The target was the archaeal hydrogenase maturation factor HypA.

Target sequence: MHEFSFALNIFRVAEATAKKHNAKKITEVLLEIGELTLIVPHLLQRSFEMATKGSIAEGAKLTILITPGKVKCRECNKTSPVTITKEAQLTGLQLFDCFHCGSNNTEIIEGKKANVKNIKIQE

Starting antibody Fv, numbered sequentially along each chain: VH: QVQLVQSGAEVKKPGASVKVSCKASGYTFTQEDMHWVRQAPGQGLEWMGYIVPAWDSAKYNEKFRGKATMTSDTSASTAYMELSSLRSDDTAVYYCARLSRQILSMDYWGQGTTVTVSS VL: DIVMTQSPSTLSASVGDRVTITCKASQDILILVAWYQQKPGKAPKLLISDADDLQSGVPSRFSGSGSGTEFTLTISSLQPDDFATYFCQQDFERPFTFGQGTKLEIK

Co-folded model of the target and the binder:
Amino acid sequence: MHEFSFALNIFRVAEATAKKHNAKKITEVLLEIGELTLIVPHLLQRSFEMATKGSIAEGAKLTILITPGKVKCRECNKTSPVTITKEAQLTGLQLFDCFHCGSNNTEIIEGKKANVKNIKIQE
Amino acid sequence: QVQLVQSGAEVKKPGASVKVSCKASGYTFTQEDMHWVRQAPGQGLEWMGYIVPAWDSAKYNEKFRGKATMTSDTSASTAYMELSSLRSDDTAVYYCARLSRQILSMDYWGQGTTVTVSS
Amino acid sequence: DIVMTQSPSTLSASVGDRVTITCKASQDILILVAWYQQKPGKAPKLLISDADDLQSGVPSRFSGSGSGTEFTLTISSLQPDDFATYFCQQDFERPFTFGQGTKLEIK
Repeated sequence: MHEFSFALNIFRVAEATAKKHNAKKITEVLLEIGELTLIVPHLLQRSFEMATKGSIAEGAKLTILITPGKVKCRECNKTSPVTITKEAQLTGLQLFDCFHCGSNNTEIIEGKKANVKNIKIQE
Repeated sequence: QVQLVQSGAEVKKPGASVKVSCKASGYTFTQEDMHWVRQAPGQGLEWMGYIVPAWDSAKYNEKFRGKATMTSDTSASTAYMELSSLRSDDTAVYYCARLSRQILSMDYWGQGTTVTVSS
Repeated sequence: DIVMTQSPSTLSASVGDRVTITCKASQDILILVAWYQQKPGKAPKLLISDADDLQSGVPSRFSGSGSGTEFTLTISSLQPDDFATYFCQQDFERPFTFGQGTKLEIK
């Protein structure tokens, strides 16, 4: 469900770009996803396949790069990485704790966004 | 192609220290975490902790806190683990292993570094 | 810490046999088990993540199953290359912990 809505948005962005270039087919999509989105890559792969069936992107290779997250702690004022566990990814429940002091009073600086970095097309 | 190449075998006396290196290639070193696992002779596997290379910051299995120190050098794409105050029961093969953000699993392992502490 | 207990410790089998190795967790860990193969003098190789997710390049005769506290690794038709030691590992929480290993030997 979450991954499917995301896959639809990725496809719509790629399709709009391809149509501006009069492309007949999209063959590859390179996607950069922040780890703090908690998107599961293999579920996104399946959702993208479903969302693109019958379209100009059917059969396109989706390459997913997961980028590290970064928080700023409001308690100790340091920036830190975040440990992502499989439990958190599976349940969608994650407190982004400071690596240095353990406080959950943190602000996400990086890793909550996703971008279509590149597409490959056929005219 | 991901590859982790560790430093060579070490023979040490009790009380000494040793620093094992793990040079990474085939991926962006700062994008994945590096874990360390040990295997005593004829024994199973024991997780020691990990380092986040972009931050040069580590977390340890409590059993190894004070024994192991994990660091990294991002310019050399190399992770390090130093063991201090060696004892005979520190004799083991020490592995580095990459934890992939794609699958959150240790997907590529170094060849291992044998550390022998003579009693 | 979560204790992972494998059985059997040693398994003797012939080429072509179907073999099953079990792993029991000391608490519910959902599906969060990995399986590794290790040959003598070599590093462990990841075979399966998330109980049943076969890694790329791993032969399809390997399969995993289970949830909660009980997990299995199955080799449907044993090949000469499969004689090795197998470990389960929980990745539900840190510290990560491994089963003691199952040595699969040729009969």

Every structure and outcome here came from computational prediction rather than measurement.

## Design 1

The predicted affinity with heavy-chain W55L and R101N fell far below that of the starting antibody, our first running best. Trp55 had lain against target Lys70, Thr79, Ser80 and Pro81, while Arg101 had formed a salt bridge with target Glu35 and touched Ile66 and Pro68. The variant could not be placed reliably, and losing either the broad ring or the charge could have been responsible.

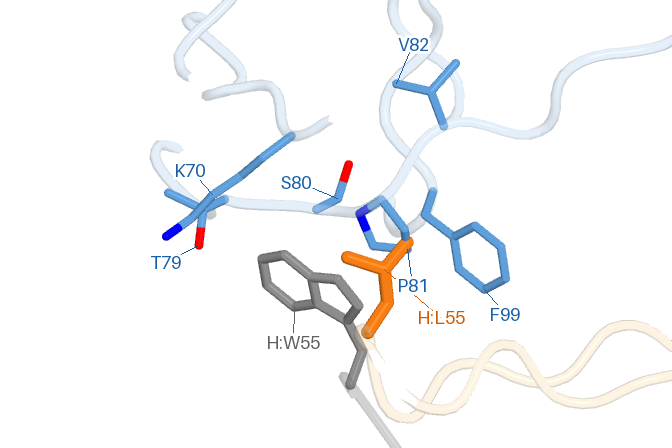
Heavy-chain W55L is overlaid on the earlier pose, old side chain gray and new orange, with target residues including Lys70, Thr79, Ser80 and Pro81 in blue. Each close-up shows one of several predicted models, with close polar atoms joined by dashes; only those that persist from model to model count as bonds in the text.

## Design 2

Heavy-chain S105T with light-chain R94Y seemed to hurt predicted binding. Ser105 had hydrogen-bonded to target Lys86, and Arg94 had rested on target Thr83. The new shapes may have fitted poorly, but no dependable structure emerged to tell us.

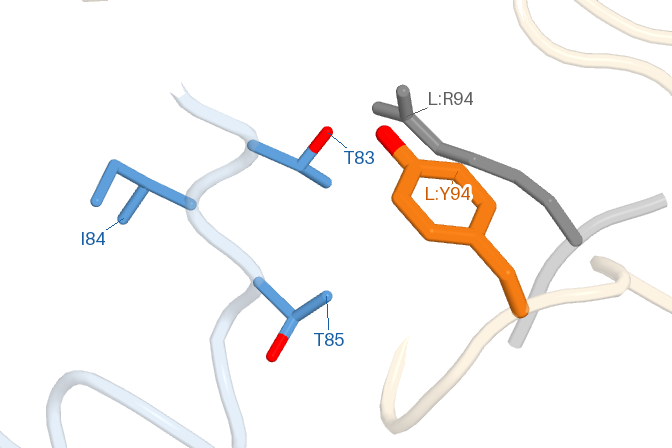
Light-chain R94Y appears beside target Thr83, Ile84 and Thr85.

## Design 3

Next to the running best, the light-chain I31S variant was predicted to bind far worse. Ile31 had only grazed target Leu90, and the variant's placement was uncertain. So faint a contact did not explain the loss, although isoleucine may have supported its own loop.

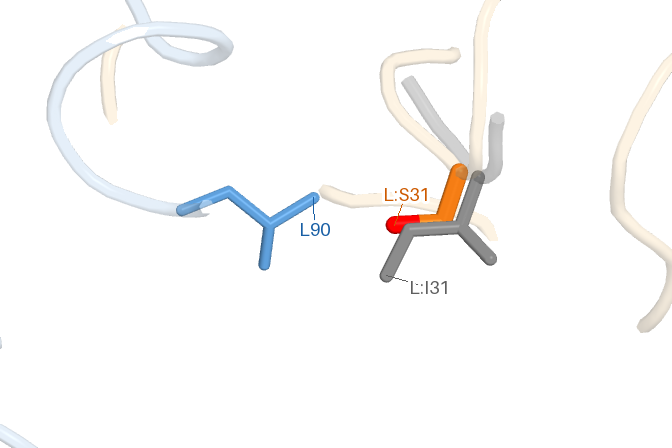
Light-chain I31S is overlaid on the earlier pose near target Leu90.

## Design 4

With heavy-chain K59M, the antibody was expected to bind much less strongly. Lys59 had leaned on target Phe99 and hydrogen-bonded to its backbone. Methionine cannot donate that bond, a possible cause, though the variant gave no trustworthy pose.

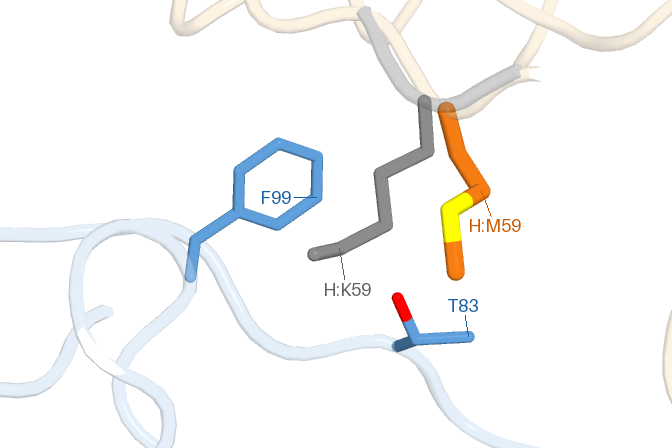
Heavy-chain K59M is overlaid on the earlier pose near target Thr83 and Phe99.

## Design 5

Heavy-chain I103D with light-chain E93R was compared with the running best, and its predicted binding was judged far better. Ile103 had hardly reached target Lys86, whereas Asp103 hydrogen-bonded to it through its own backbone. Glu93 had lacked a steady partner, whereas Arg93 formed a salt bridge with target Glu87.

Both swaps plausibly complemented the charges on this target helix, although their shares could not be separated. Both were carried forward.

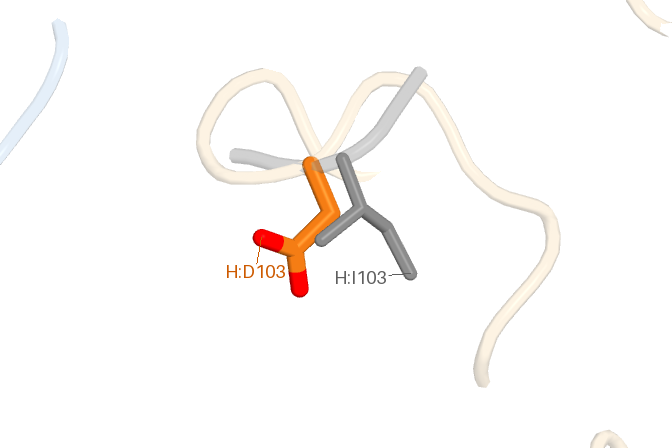
Heavy-chain I103D is shown with no target residue close enough to draw.

## Design 6

Heavy-chain A58S and D103Y made modelled binding weaker. Position 58 only brushed target Phe99 either way. Tyr103 lost the backbone bond to target Lys86, heavy-chain Ser105 also released that lysine, and heavy-chain Arg101 left target Ile66 and Pro68. Heavy-chain Gln102 gained contact with Ile66, suggesting that the loop had shifted, perhaps to accommodate the ring.

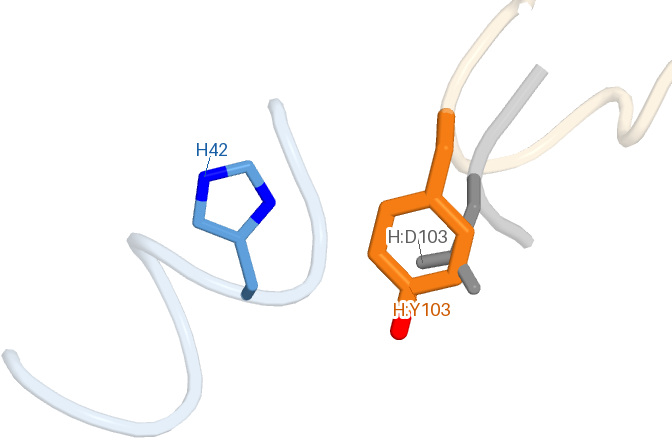
Heavy-chain D103Y appears beside target His42.

## Design 7

The computed affinity with light-chain D91W trailed that of the running best by a wide margin. Asp91 had sat against target Lys86 in a salt bridge. The variant had no reliable pose, probably because a bulky, neutral ring had replaced the lysine's compact, charged partner.

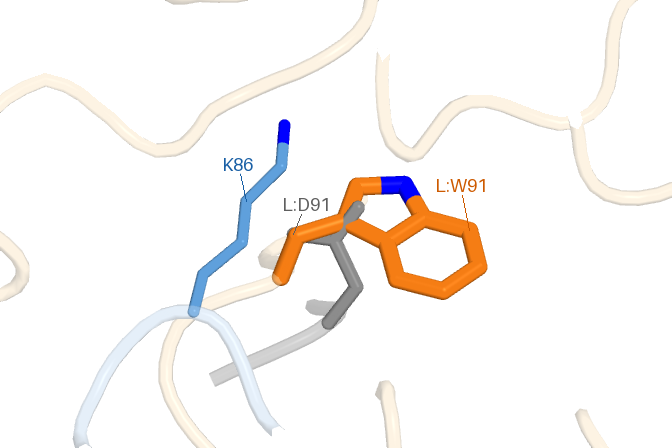
Light-chain D91W is shown with target Lys86.

## Design 8

Heavy-chain W55I and S57V appeared to hurt predicted binding badly. Of tryptophan's four target contacts, Ile55 kept only Pro81, while Val57 still touched target Phe99. Hydrogen bonds from heavy-chain Lys59 and Ser105 also disappeared. Both designs lacking Trp55 had thus fared poorly, suggesting that its broad face mattered, though each included a second swap.

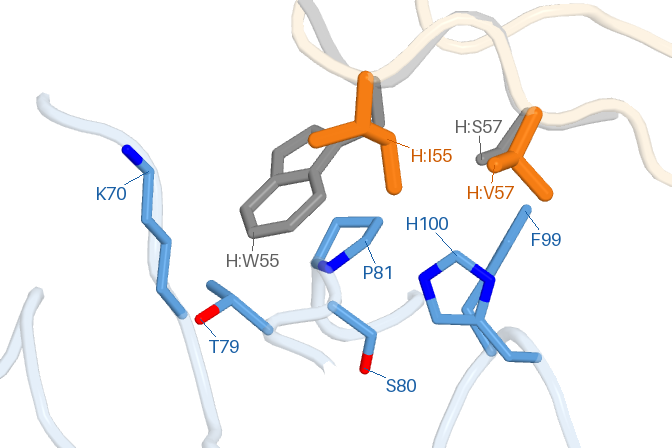
Heavy-chain W55I and S57V appear with target residues including Lys70, Pro81 and Phe99.

## Design 9

Against the running best, the variant with heavy-chain K59Y and Q102F bound worse in the prediction. Tyr59 stayed against target Phe99 but lost the bond to its backbone. Phe102 met target Pro41, His42 and Gln45, where glutamine had made only glancing contacts. Despite further gains nearby, heavy-chain Trp55 left target Thr79 and Ser80, and heavy-chain Ser105 released target Lys86. The added packing apparently did not repay these losses.

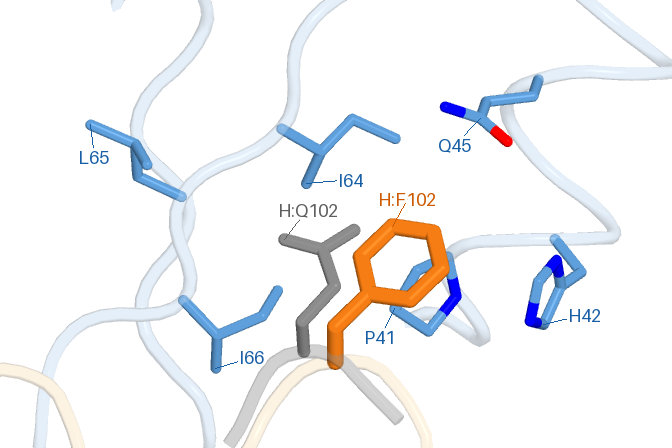
Heavy-chain Q102F is shown with target residues including Pro41, His42 and Gln45.

## Design 10

Given heavy-chain S57L and light-chain D53Y, the antibody was expected to bind more strongly. Ser57 had touched only target Phe99, while leucine also reached Pro81 and His100. Asp53 had made no lasting contact, while tyrosine settled against target His42. Either swap could have helped by covering target rings with nonpolar surface, and both joined the running best.

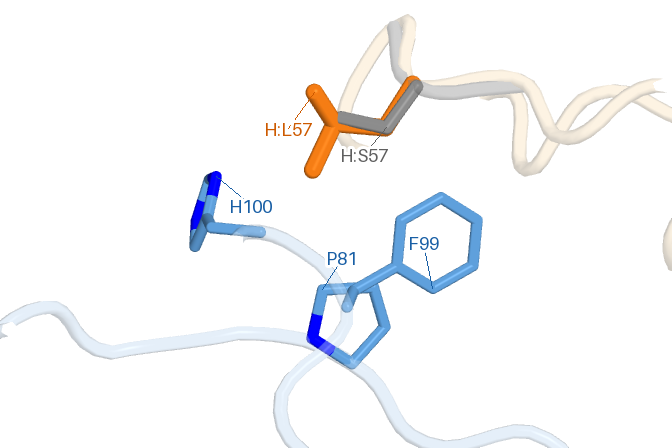
Heavy-chain S57L appears among target Pro81, Phe99 and His100.

## Design 11

When heavy-chain S105Y with light-chain D91W was weighed against the running best, its computed binding was far worse. Tyr105 touched target Lys86 without serine's hydrogen bond, and Trp91 scarcely reached the lysine, losing the salt bridge. Crowding a charge while removing two polar partners was the likely cost.

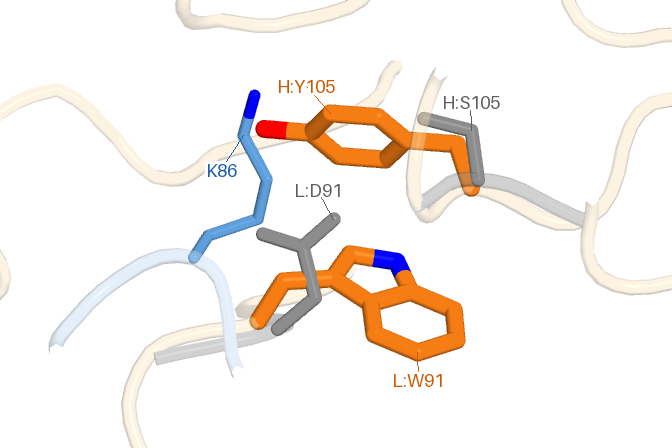
Heavy-chain S105Y and light-chain D91W are shown with target Lys86.

## Design 12

Heavy-chain L57V and S105R made predicted binding much weaker. The shorter Val57 lost target His100. Arg105 gave up the hydrogen bond to target Lys86 and brought a like charge near it. Heavy-chain Arg101 also lost its packing against target Glu35, Ile66 and Pro68, so bulk or repulsion may have disturbed that loop.

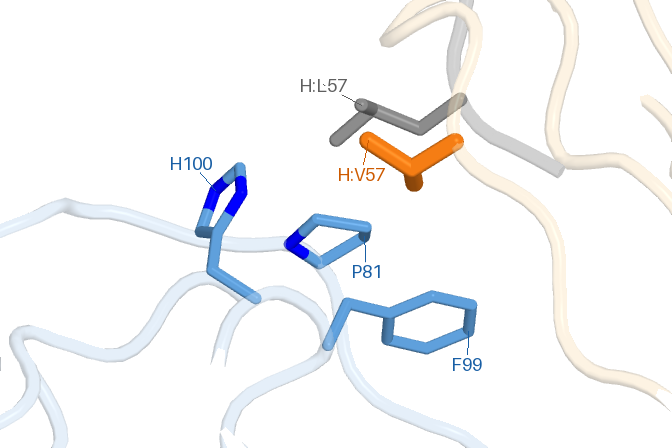
Heavy-chain L57V appears with target Pro81, Phe99 and His100.

## Design 13

The modelled affinity with heavy-chain L57V and light-chain S49N fell short of the running best's. Val57 kept only target Phe99. Asn49, in the framework, hydrogen-bonded to target Lys86, which serine had merely skimmed, but heavy-chain Ser105 lost its own bond there. Trading one bond for another may have left nothing to offset the reduced packing.

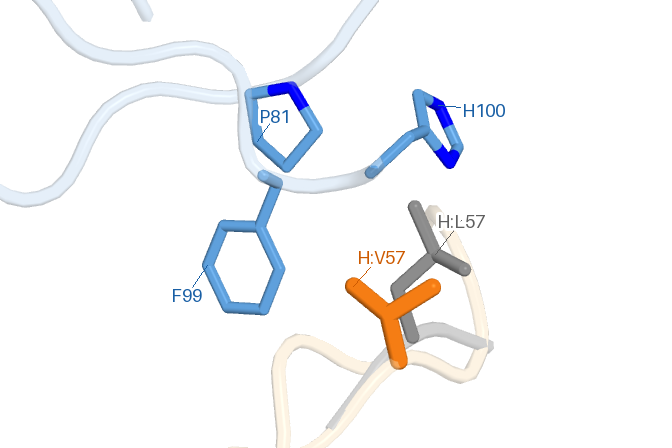
Heavy-chain L57V is drawn beside target Pro81, Phe99 and His100.

## Design 14

The light-chain F92L swap seemed to do little to predicted binding. Leucine rested against target Glu87 as phenylalanine had, suggesting that this contact did not require an aromatic ring. The running best kept Phe92.

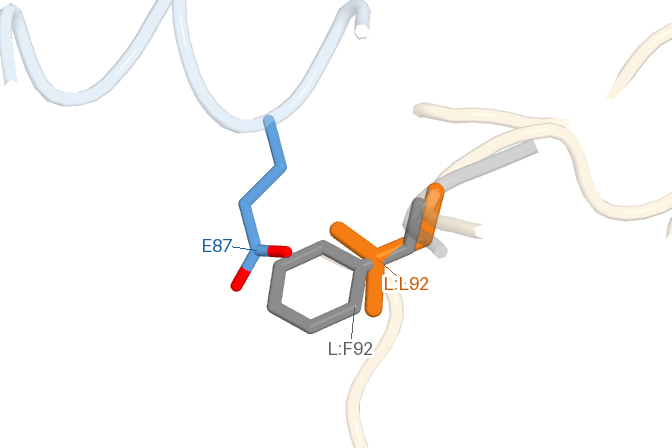
Light-chain F92L is shown with target Glu87.

## Design 15

Compared with the running best, the heavy-chain L57R variant was predicted to bind worse. Arginine retained target Phe99 but lost Pro81 and His100. This swap isolated position 57, and suggested that leucine's branched, nonpolar end suited the patch better than a long, charged chain.

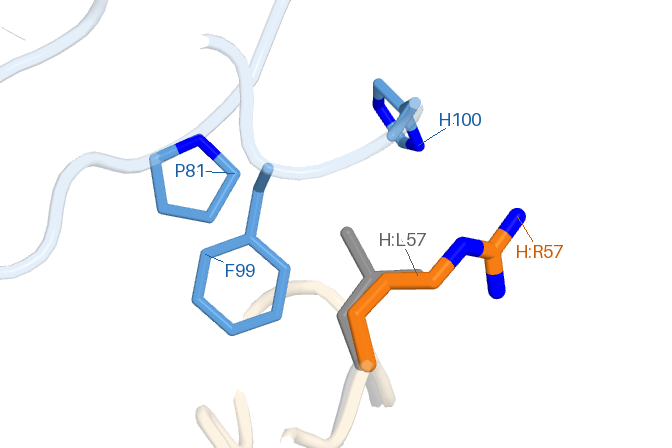
Heavy-chain L57R appears with target Pro81, Phe99 and His100.

## Design 16

With light-chain L32A, the antibody was expected to bind more strongly. Alanine kept contact with target Lys86 but gave up Leu90, and light-chain Phe92 gained a backbone-to-backbone hydrogen bond with target Glu87. The smaller side chain may have let the helix settle closer. Although heavy-chain Ser105 lost its bond to Lys86 and heavy-chain Arg101 its packing against target Glu35, the swap was carried forward.

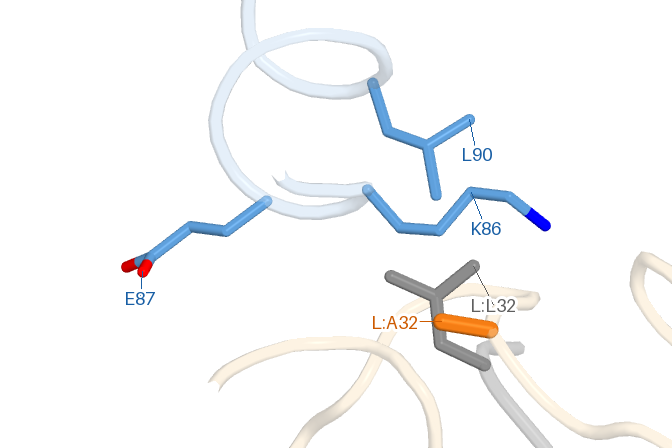
Light-chain L32A is shown with target Lys86, Glu87 and Leu90.

## Design 17

Heavy-chain Q102Y with light-chain L30Y was set against the running best, and its predicted binding was about equivalent. Tyr102 exchanged a hydrogen bond to the backbone of target Ile64 for one to Gln45, and lay against Pro41 and Ile64. Tyr30 kept target Leu90 and added Thr91. The extra contacts brought no clear benefit, and neither swap was kept.

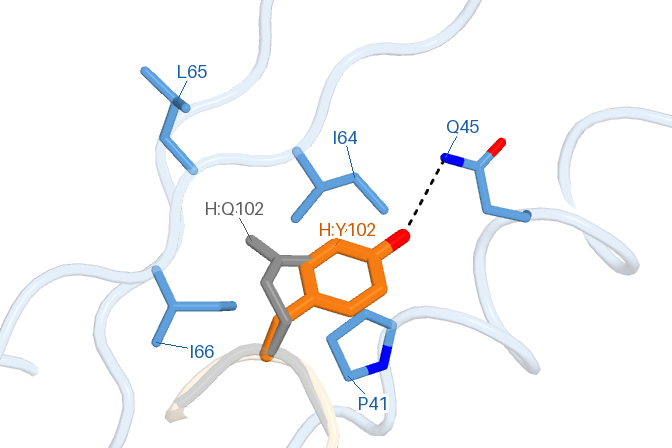
Heavy-chain Q102Y appears with target residues including Pro41, Gln45 and Ile64.

## What the predictions favored

The overall best was design 16, predicted to bind far better than the start. It carried heavy-chain S57L and I103D with light-chain L32A, D53Y and E93R.

Final sequence: VH: QVQLVQSGAEVKKPGASVKVSCKASGYTFTQEDMHWVRQAPGQGLEWMGYIVPAWDLAKYNEKFRGKATMTSDTSASTAYMELSSLRSDDTAVYYCARLSRQDLSMDYWGQGTTVTVSS VL: DIVMTQSPSTLSASVGDRVTITCKASQDILIAVAWYQQKPGKAPKLLISDADYLQSGVPSRFSGSGSGTEFTLTISSLQPDDFATYFCQQDFRRPFTFGQGTKLEIK

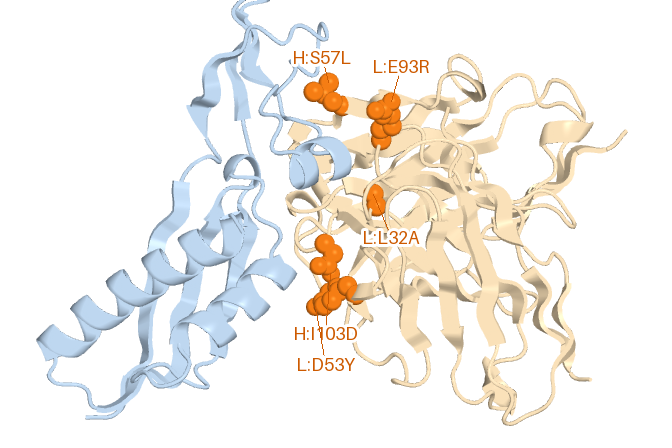
The final complex shows the target in pale blue and the binder in pale orange, with side chains changed from the start as orange spheres.

The predictions favored complementary charges around the target's Lys86 and Glu87. Light-chain Asp50 and Asp91 paired with the lysine, heavy-chain Asp103 added a backbone bond, and light-chain Arg93 paired with the glutamate. Nearby, the light chain did best with a small residue at 32 and isoleucine rather than serine at 31, while 92 accepted phenylalanine or leucine.

Around target Pro81 and Phe99, they favored broad packing from heavy-chain Trp55 and Leu57, alongside Tyr50, Val52 and Lys59. Elsewhere, heavy-chain Arg101 supplied a positive charge for target Glu35, and light-chain Tyr53 a ring for target His42.

The predictions disfavored designs with bulky or positive replacements around target Lys86, smaller side chains at heavy-chain 55, valine or arginine at heavy-chain 57, or neutral replacements for heavy-chain Lys59. Extra contacts alone were no guarantee of stronger predicted binding.